The site on this ArsR family transcriptional regulator, from unclassified Candidatus Bathyarchaeota, mixes oily side chains with charged and polar ones. A binder has to cover the first kind without stripping water from the second and leaving them unpaired. Here the binder is a nanobody of 119 residues. All structures and outcomes below are computed predictions, and none is measured.

Target sequence: MNPMNDRLIPITIIETLQRSGALEFDSLYKAVSKFHGELDERLFEDYIMDLEIRGLIRVYNMARGKRRVELVK

Starting nanobody: EVQLVESGGGLVQAGGSLRLSCAASGFTVSSYNMGWYRQAPGKQRVVVASIFSDGVISYANSVKGRFTISRDNAKNTVYLQMNSLKPEDTAVYYCARFDIGPGSILTSWGQGTQVTVSS

Predicted complex (target, then binder):
Amino acid sequence: MNPMNDRLIPITIIETLQRSGALEFDSLYKAVSKFHGELDERLFEDYIMDLEIRGLIRVYNMARGKRRVELVK
Amino acid sequence: EVQLVESGGGLVQAGGSLRLSCAASGFTVSSYNMGWYRQAPGKQRVVVASIFSDGVISYANSVKGRFTISRDNAKNTVYLQMNSLKPEDTAVYYCARFDIGPGSILTSWGQGTQVTVSS
Repeated sequence: MNPMNDRLIPITIIETLQRSGALEFDSLYKAVSKFHGELDERLFEDYIMDLEIRGLIRVYNMARGKRRVELVK
Repeated sequence: EVQLVESGGGLVQAGGSLRLSCAASGFTVSSYNMGWYRQAPGKQRVVVASIFSDGVISYANSVKGRFTISRDNAKNTVYLQMNSLKPEDTAVYYCARFDIGPGSILTSWGQGTQVTVSS
């Protein structure tokens, strides 16, 4: 059980999107995981959902089940 | 004027320890999110430890159990105790005040202090 306790992960998500612009979900996940070590994808999903609910990022559905993530401007 | 002055870097053998200090002026450290970032040669500056304004502490996985962030509110100073140092910890370490805003993180930086860990 991995509750959403790591407050650095949202910071890394936002900073990665600031640096790189919008990214496909799996690309963002890999980039964030590179700096935080192995990160459970379900937990990463929870962080993404929380940021979207807070209005800080937007997630777009794309073809073939892919998703795109970008900062709300 | 916001100022952050890092000190305590240096050359140390692997397995050794260093304590970094960040003297802040122009604001109260306990009222803001404070953190330590590091930048290794040829790499992006990344956050490794934070102490948030509500007192919550978080670490990057690569430093958990080895690094400890703390603050001394009376001295308006943030510390990073670094133990069990490894060559991959070699970097310039920056003290930062950061604020999470709409679509961005706004960061004020110090000048940095070099940490070099020899094998």

Numbering runs sequentially along each chain, rather than by an antibody scheme.

## Mutant 1: S104->D

Binder S104 lies in CDR3, the third binding loop. Its contacts are unknown, since the starting design has no reliable placement on the target. For S104->D, predicted affinity declines from the start. The mutant cannot be placed either, so no contact explains the loss.

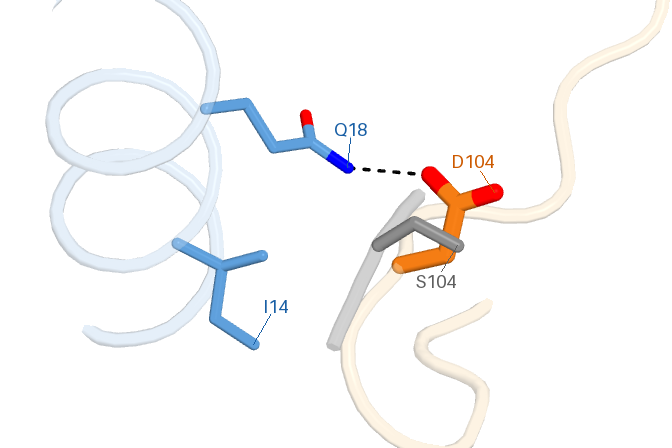
S104->D near target I14 and Q18, with the old side chain gray, the new one orange and target residues blue. Here and below, any dashes link polar atoms that lie close in one sampled model; a bond that most other predictions lack is treated as absent in the text.

## Mutant 2: S58->Y

In the binder's CDR2, a small serine with no known partners becomes a large aromatic. Looking at S58->Y, the predicted binding verdict is unfavorable. The pose remains too uncertain to say why.

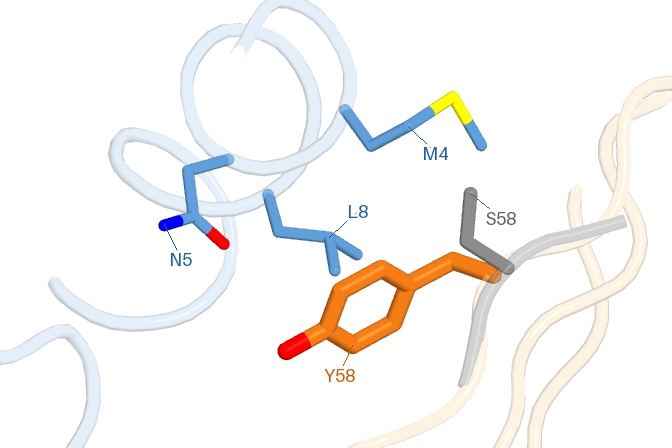
S58->Y near target M4, N5 and L8, with the old binder laid onto the new pose.

## Mutant 3: I105->L

This CDR3 swap keeps the side chain's size and moves its branch point. Introduced into the starting binder, I105->L is a predicted setback for binding. Neither version offers dependable contacts to compare.

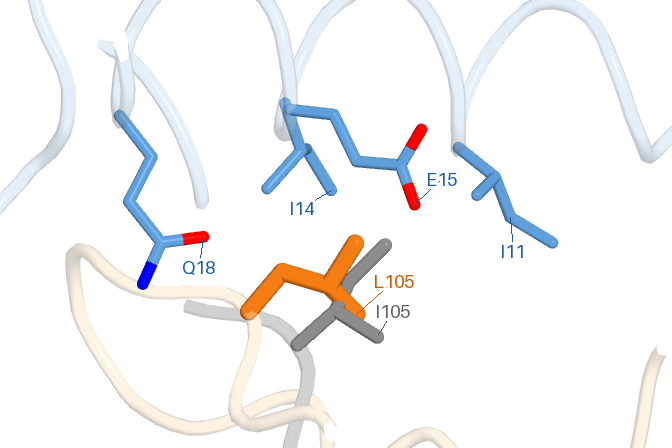
I105->L beside target I11, I14, E15 and Q18.

## Mutant 4: S104->T

Threonine keeps the hydroxyl of binder S104 and adds a methyl group. Put simply, S104->T is expected to make the binder stick about as before. Its placement is still unresolved, and the starting design stays.

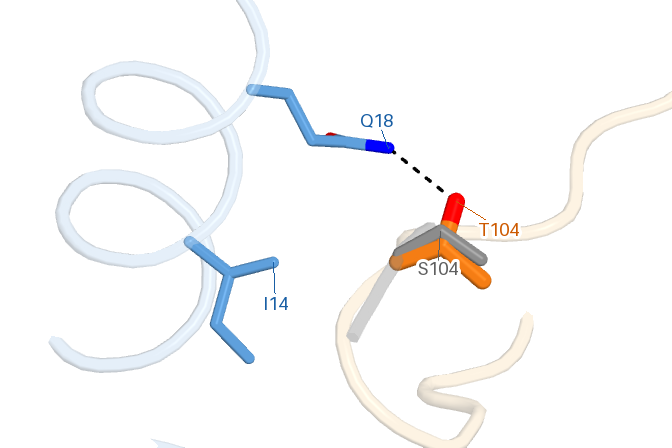
S104->T beside target I14 and Q18.

## Mutant 5: F52->I

Binder F52, in CDR2, trades its ring for a branched hydrocarbon. When F52->I is modeled, the complex is destabilized. With both poses doubtful, the cause stays open.

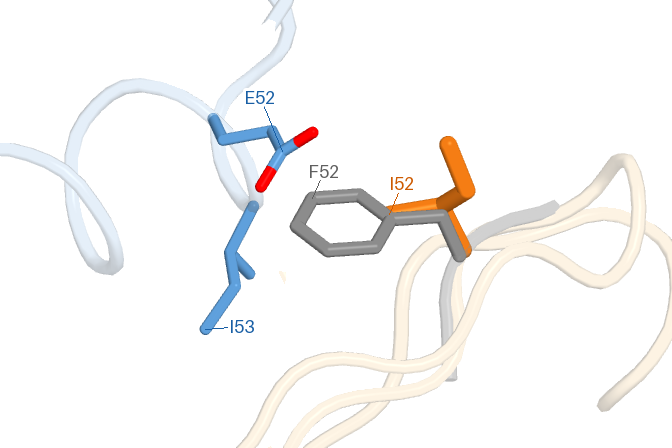
Binder F52->I near the target's E52 and I53, with the old binder laid onto the new pose.

## Mutant 6: S104->G

Still on the starting design, this swap removes the side chain of binder S104 altogether. The prediction is that S104->G leaves the nanobody binding more tightly, and it becomes the best design so far.

A credible pose now appears, with G104 grazing target I14, Q18 and L71. Such light contact is unlikely to supply much attraction. More plausibly, glycine makes room, or allows a backbone bend that serine, threonine and aspartate resist.

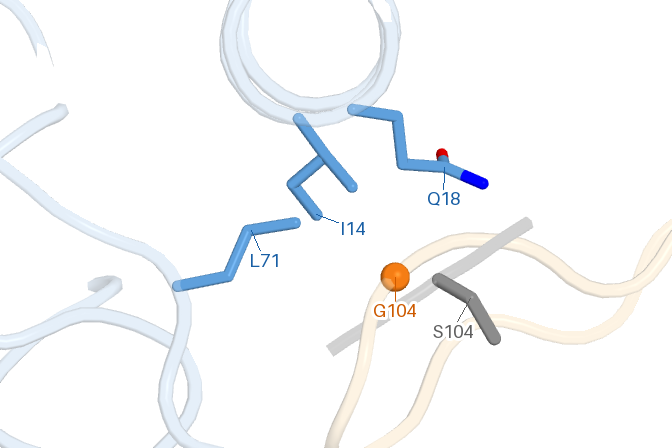
S104->G with target I14, Q18 and L71.

## Mutant 7: F52->E

In the G104 design, binder F52 rests against target R7 and I11. For F52->E, predicted affinity improves greatly over the best design so far, and the swap is kept.

E52 gives up target I11 but still lies against R7, now forming a salt bridge with it. Arginine has a hydrocarbon stem and a positive tip. Glutamate can touch one and pair with the other, which likely outweighs the lost oily contact.

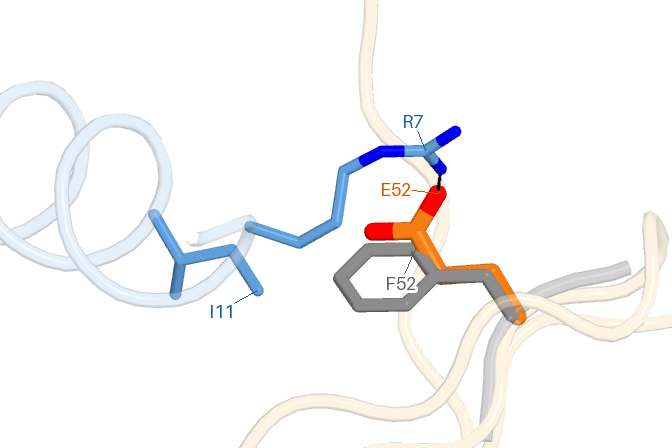
F52->E with target R7 and I11.

## Mutant 8: G103->V

Binder G103, in CDR3, makes a backbone-to-backbone hydrogen bond with target V72. The computed binding verdict on G103->V is strongly unfavorable. The binder no longer settles into a reliable pose. Valine branches close to the backbone and may prevent the loop shape that this bond needs.

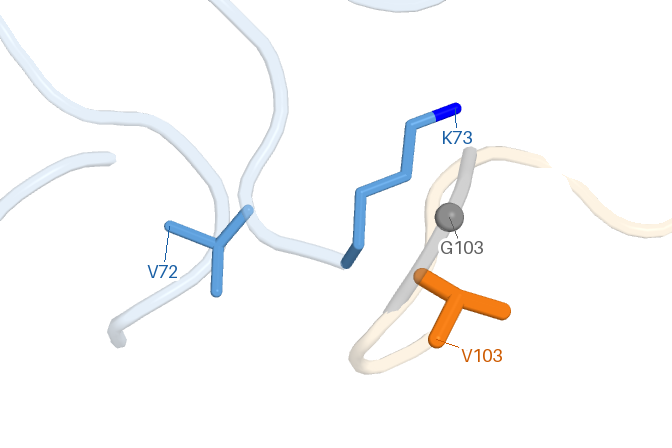
G103->V beside target V72 and K73.

## Mutant 9: G104->S

Binder G104, which brushes target I14, Q18 and L71, returns to serine with E52 now present. Introduced into this binder, G104->S is a large predicted setback, and the placement becomes uncertain. Glutamate in CDR2 apparently cannot make up for losing this glycine in CDR3.

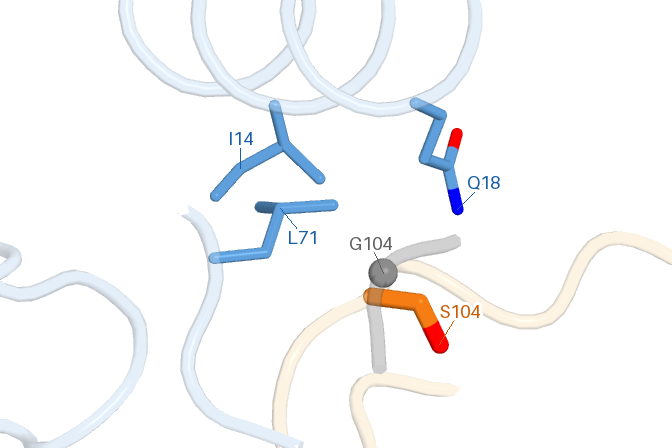
G104->S with target I14, Q18 and L71.

## Mutant 10: V56->I

Binder V56, in CDR2, leans on target R7. Put simply, V56->I is predicted to make the binder stick about as tightly as before, so valine stays. I56 meets the same arginine, and its extra carbon seems to find nothing new to cover.

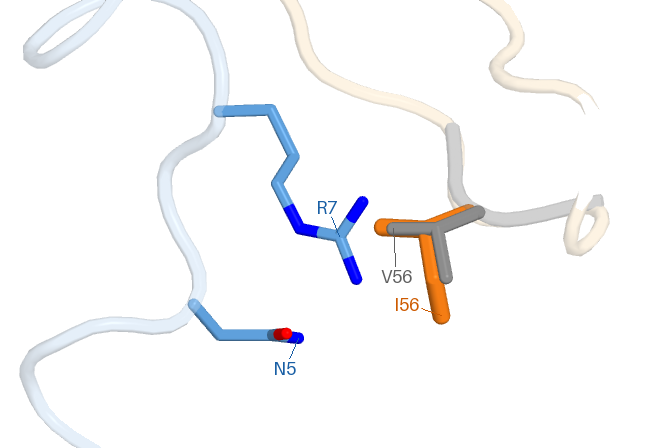
V56->I near target N5 and R7.

## Mutant 11: S58->Y

This swap is now made with E52 and G104 in place. Here binder S58 hydrogen-bonds to the backbone of target R7 and nestles against R7 and L8. When S58->Y is modeled, the complex is greatly destabilized.

No trustworthy pose remains. Tyrosine also has a hydroxyl, but holds it much farther out, so it probably cannot reproduce serine's short reach to the target backbone.

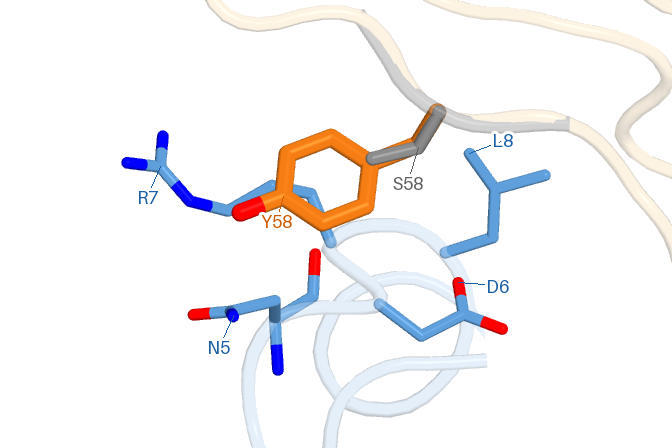
S58->Y near target N5, D6, R7 and L8, with the mutant laid onto the earlier design's pose.

## Mutant 12: I105->L

In the best design so far, binder I105 touches target I11, I14 and E15, while its backbone hydrogen-bonds to Q18. I105->L is expected to leave the nanobody binding about as tightly, and isoleucine stays.

L105 loses target I11 but retains the other contacts, and binder I100 gains contact with target L56. These changes may cancel out. The same swap is unfavorable in the starting design, so its effect depends on the surrounding sequence.

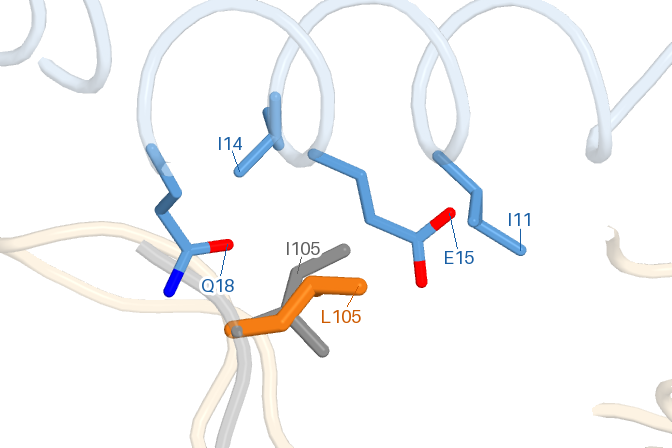
I105->L with target I11, I14, E15 and Q18.

## Mutant 13: S58->W

The largest side chain replaces binder S58, which sits against target R7 and L8. For S58->W, predicted affinity falls far below that of the best design so far. The binder cannot be placed with confidence. As with tyrosine, the likely trouble is too much bulk, together with loss of serine's hydrogen bond.

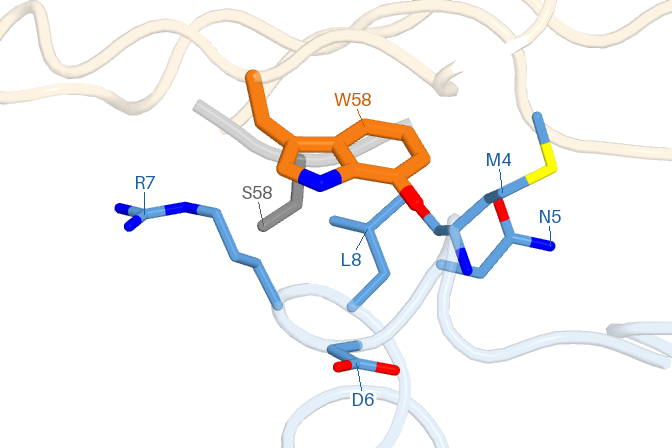
S58->W near target M4, N5, D6, R7 and L8.

## Mutant 14: G103->N

Binder G103, the backbone partner of target V72, receives a polar amide. Looking at G103->N, the predicted binding verdict is unfavorable.

N103 only skims target V72 and K73, and the hydrogen bond is gone. Asparagine adopts glycine-like backbone angles more readily than valine does, which may explain why it costs less.

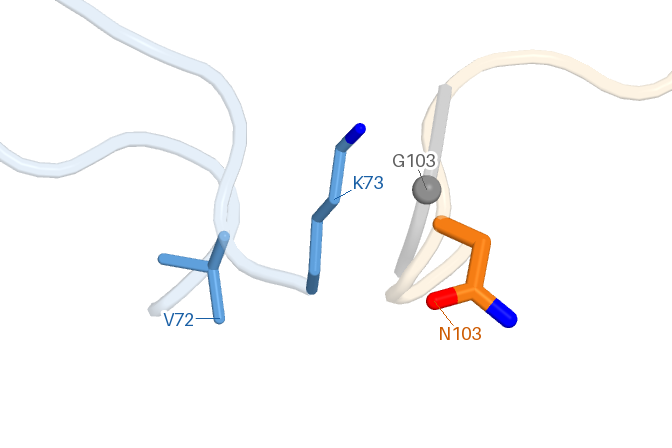
G103->N beside target V72 and K73.

## Mutant 15: G103->L

The same glycine, bonded to target V72, now becomes a bulky hydrophobic residue. In this binder, G103->L is a large setback for predicted binding.

L103 lies against target K73, and binder S58 gains a hydrogen bond to the backbone of target N5, but the V72 bond is lost. The new contacts apparently do not repay the disturbance to the loop.

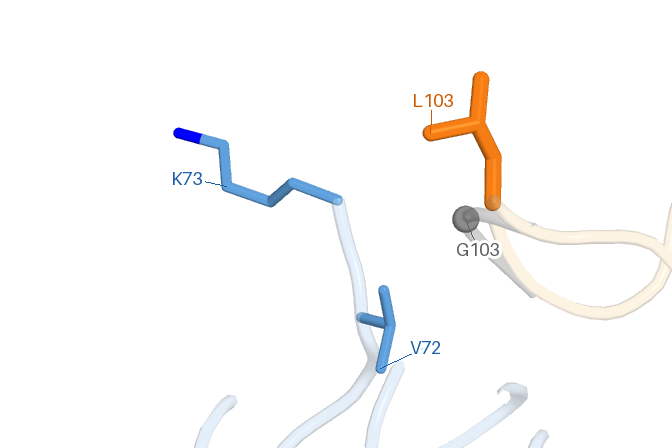
G103->L beside target V72 and K73.

## Mutant 16: E52->L

Binder E52 holds target R7 through both close contact and a salt bridge. Put simply, E52->L is predicted to make the binder stick far less tightly. The pose becomes unreliable. Leucine is roughly glutamate's size but uncharged, which suggests that charge matters more here than filling space.

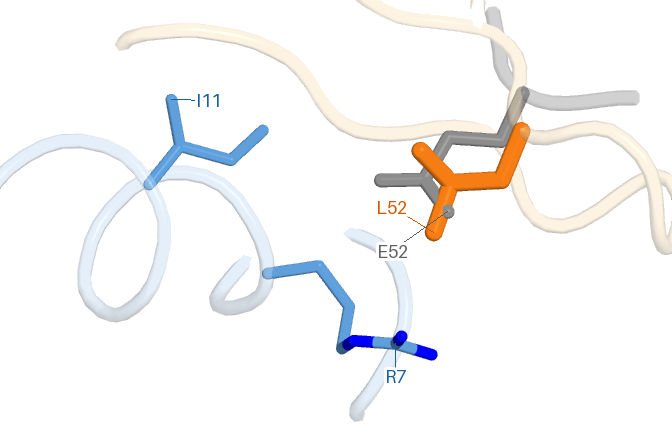
Binder E52->L with target R7 and I11.

## Mutant 17: T107->Y

Binder T107, in CDR3, only just reaches target E15. When T107->Y is modeled, the complex is greatly stabilized, and the swap is carried forward.

Y107 lies against target E15 and hydrogen-bonds to it. Tyrosine's length probably spans a gap that threonine cannot. Elsewhere, binder V47 gains contact with target F35, and binder I100 with target L56, so part of the benefit may come from the whole nanobody seating more closely.

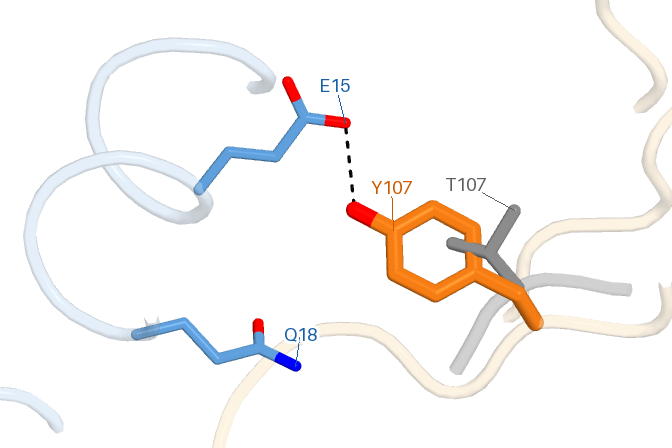
T107->Y with target E15 and Q18.

## What this target wants

The best design overall carries F52->E/S104->G/T107->Y. It is predicted to bind far better than the start, with a confidently modeled interface.

Final sequence: EVQLVESGGGLVQAGGSLRLSCAASGFTVSSYNMGWYRQAPGKQRVVVASIESDGVISYANSVKGRFTISRDNAKNTVYLQMNSLKPEDTAVYYCARFDIGPGGILYSWGQGTQVTVSS

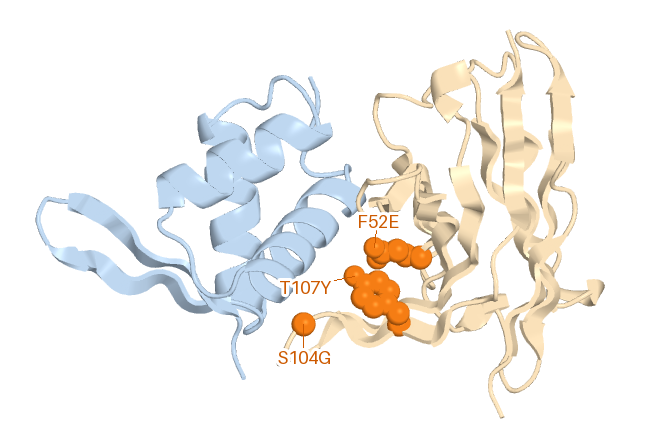
The whole final complex, with the target pale blue, the binder pale orange and side chains that differ from the start as orange spheres.

In CDR2, the predictions favor surrounding target R7. Binder E52 and D54 supply salt bridges, valine or isoleucine at 56 supplies a nonpolar contact, and the small S58 reaches the target backbone.

In CDR3, they favor glycine at both 103 and 104, with G103 bonding to the backbone of target V72. Isoleucine or leucine suits position 105 beside target I14, and tyrosine at 107 gives target E15 a hydrogen-bond partner. Binder F98 and I100 cover target I11 and L56.

The framework also takes part: binder Y37 bonds to target E15, Q44 meets target R19, V46 and V47 cover target F35, and N61 bonds to the backbone of target H36. Like D54, F98 and I100, these binder residues are never swapped, so their importance is untested.

The predictions argue against hydrophobic replacements for binder E52, large aromatics at 58, and added side chains at 103 or 104.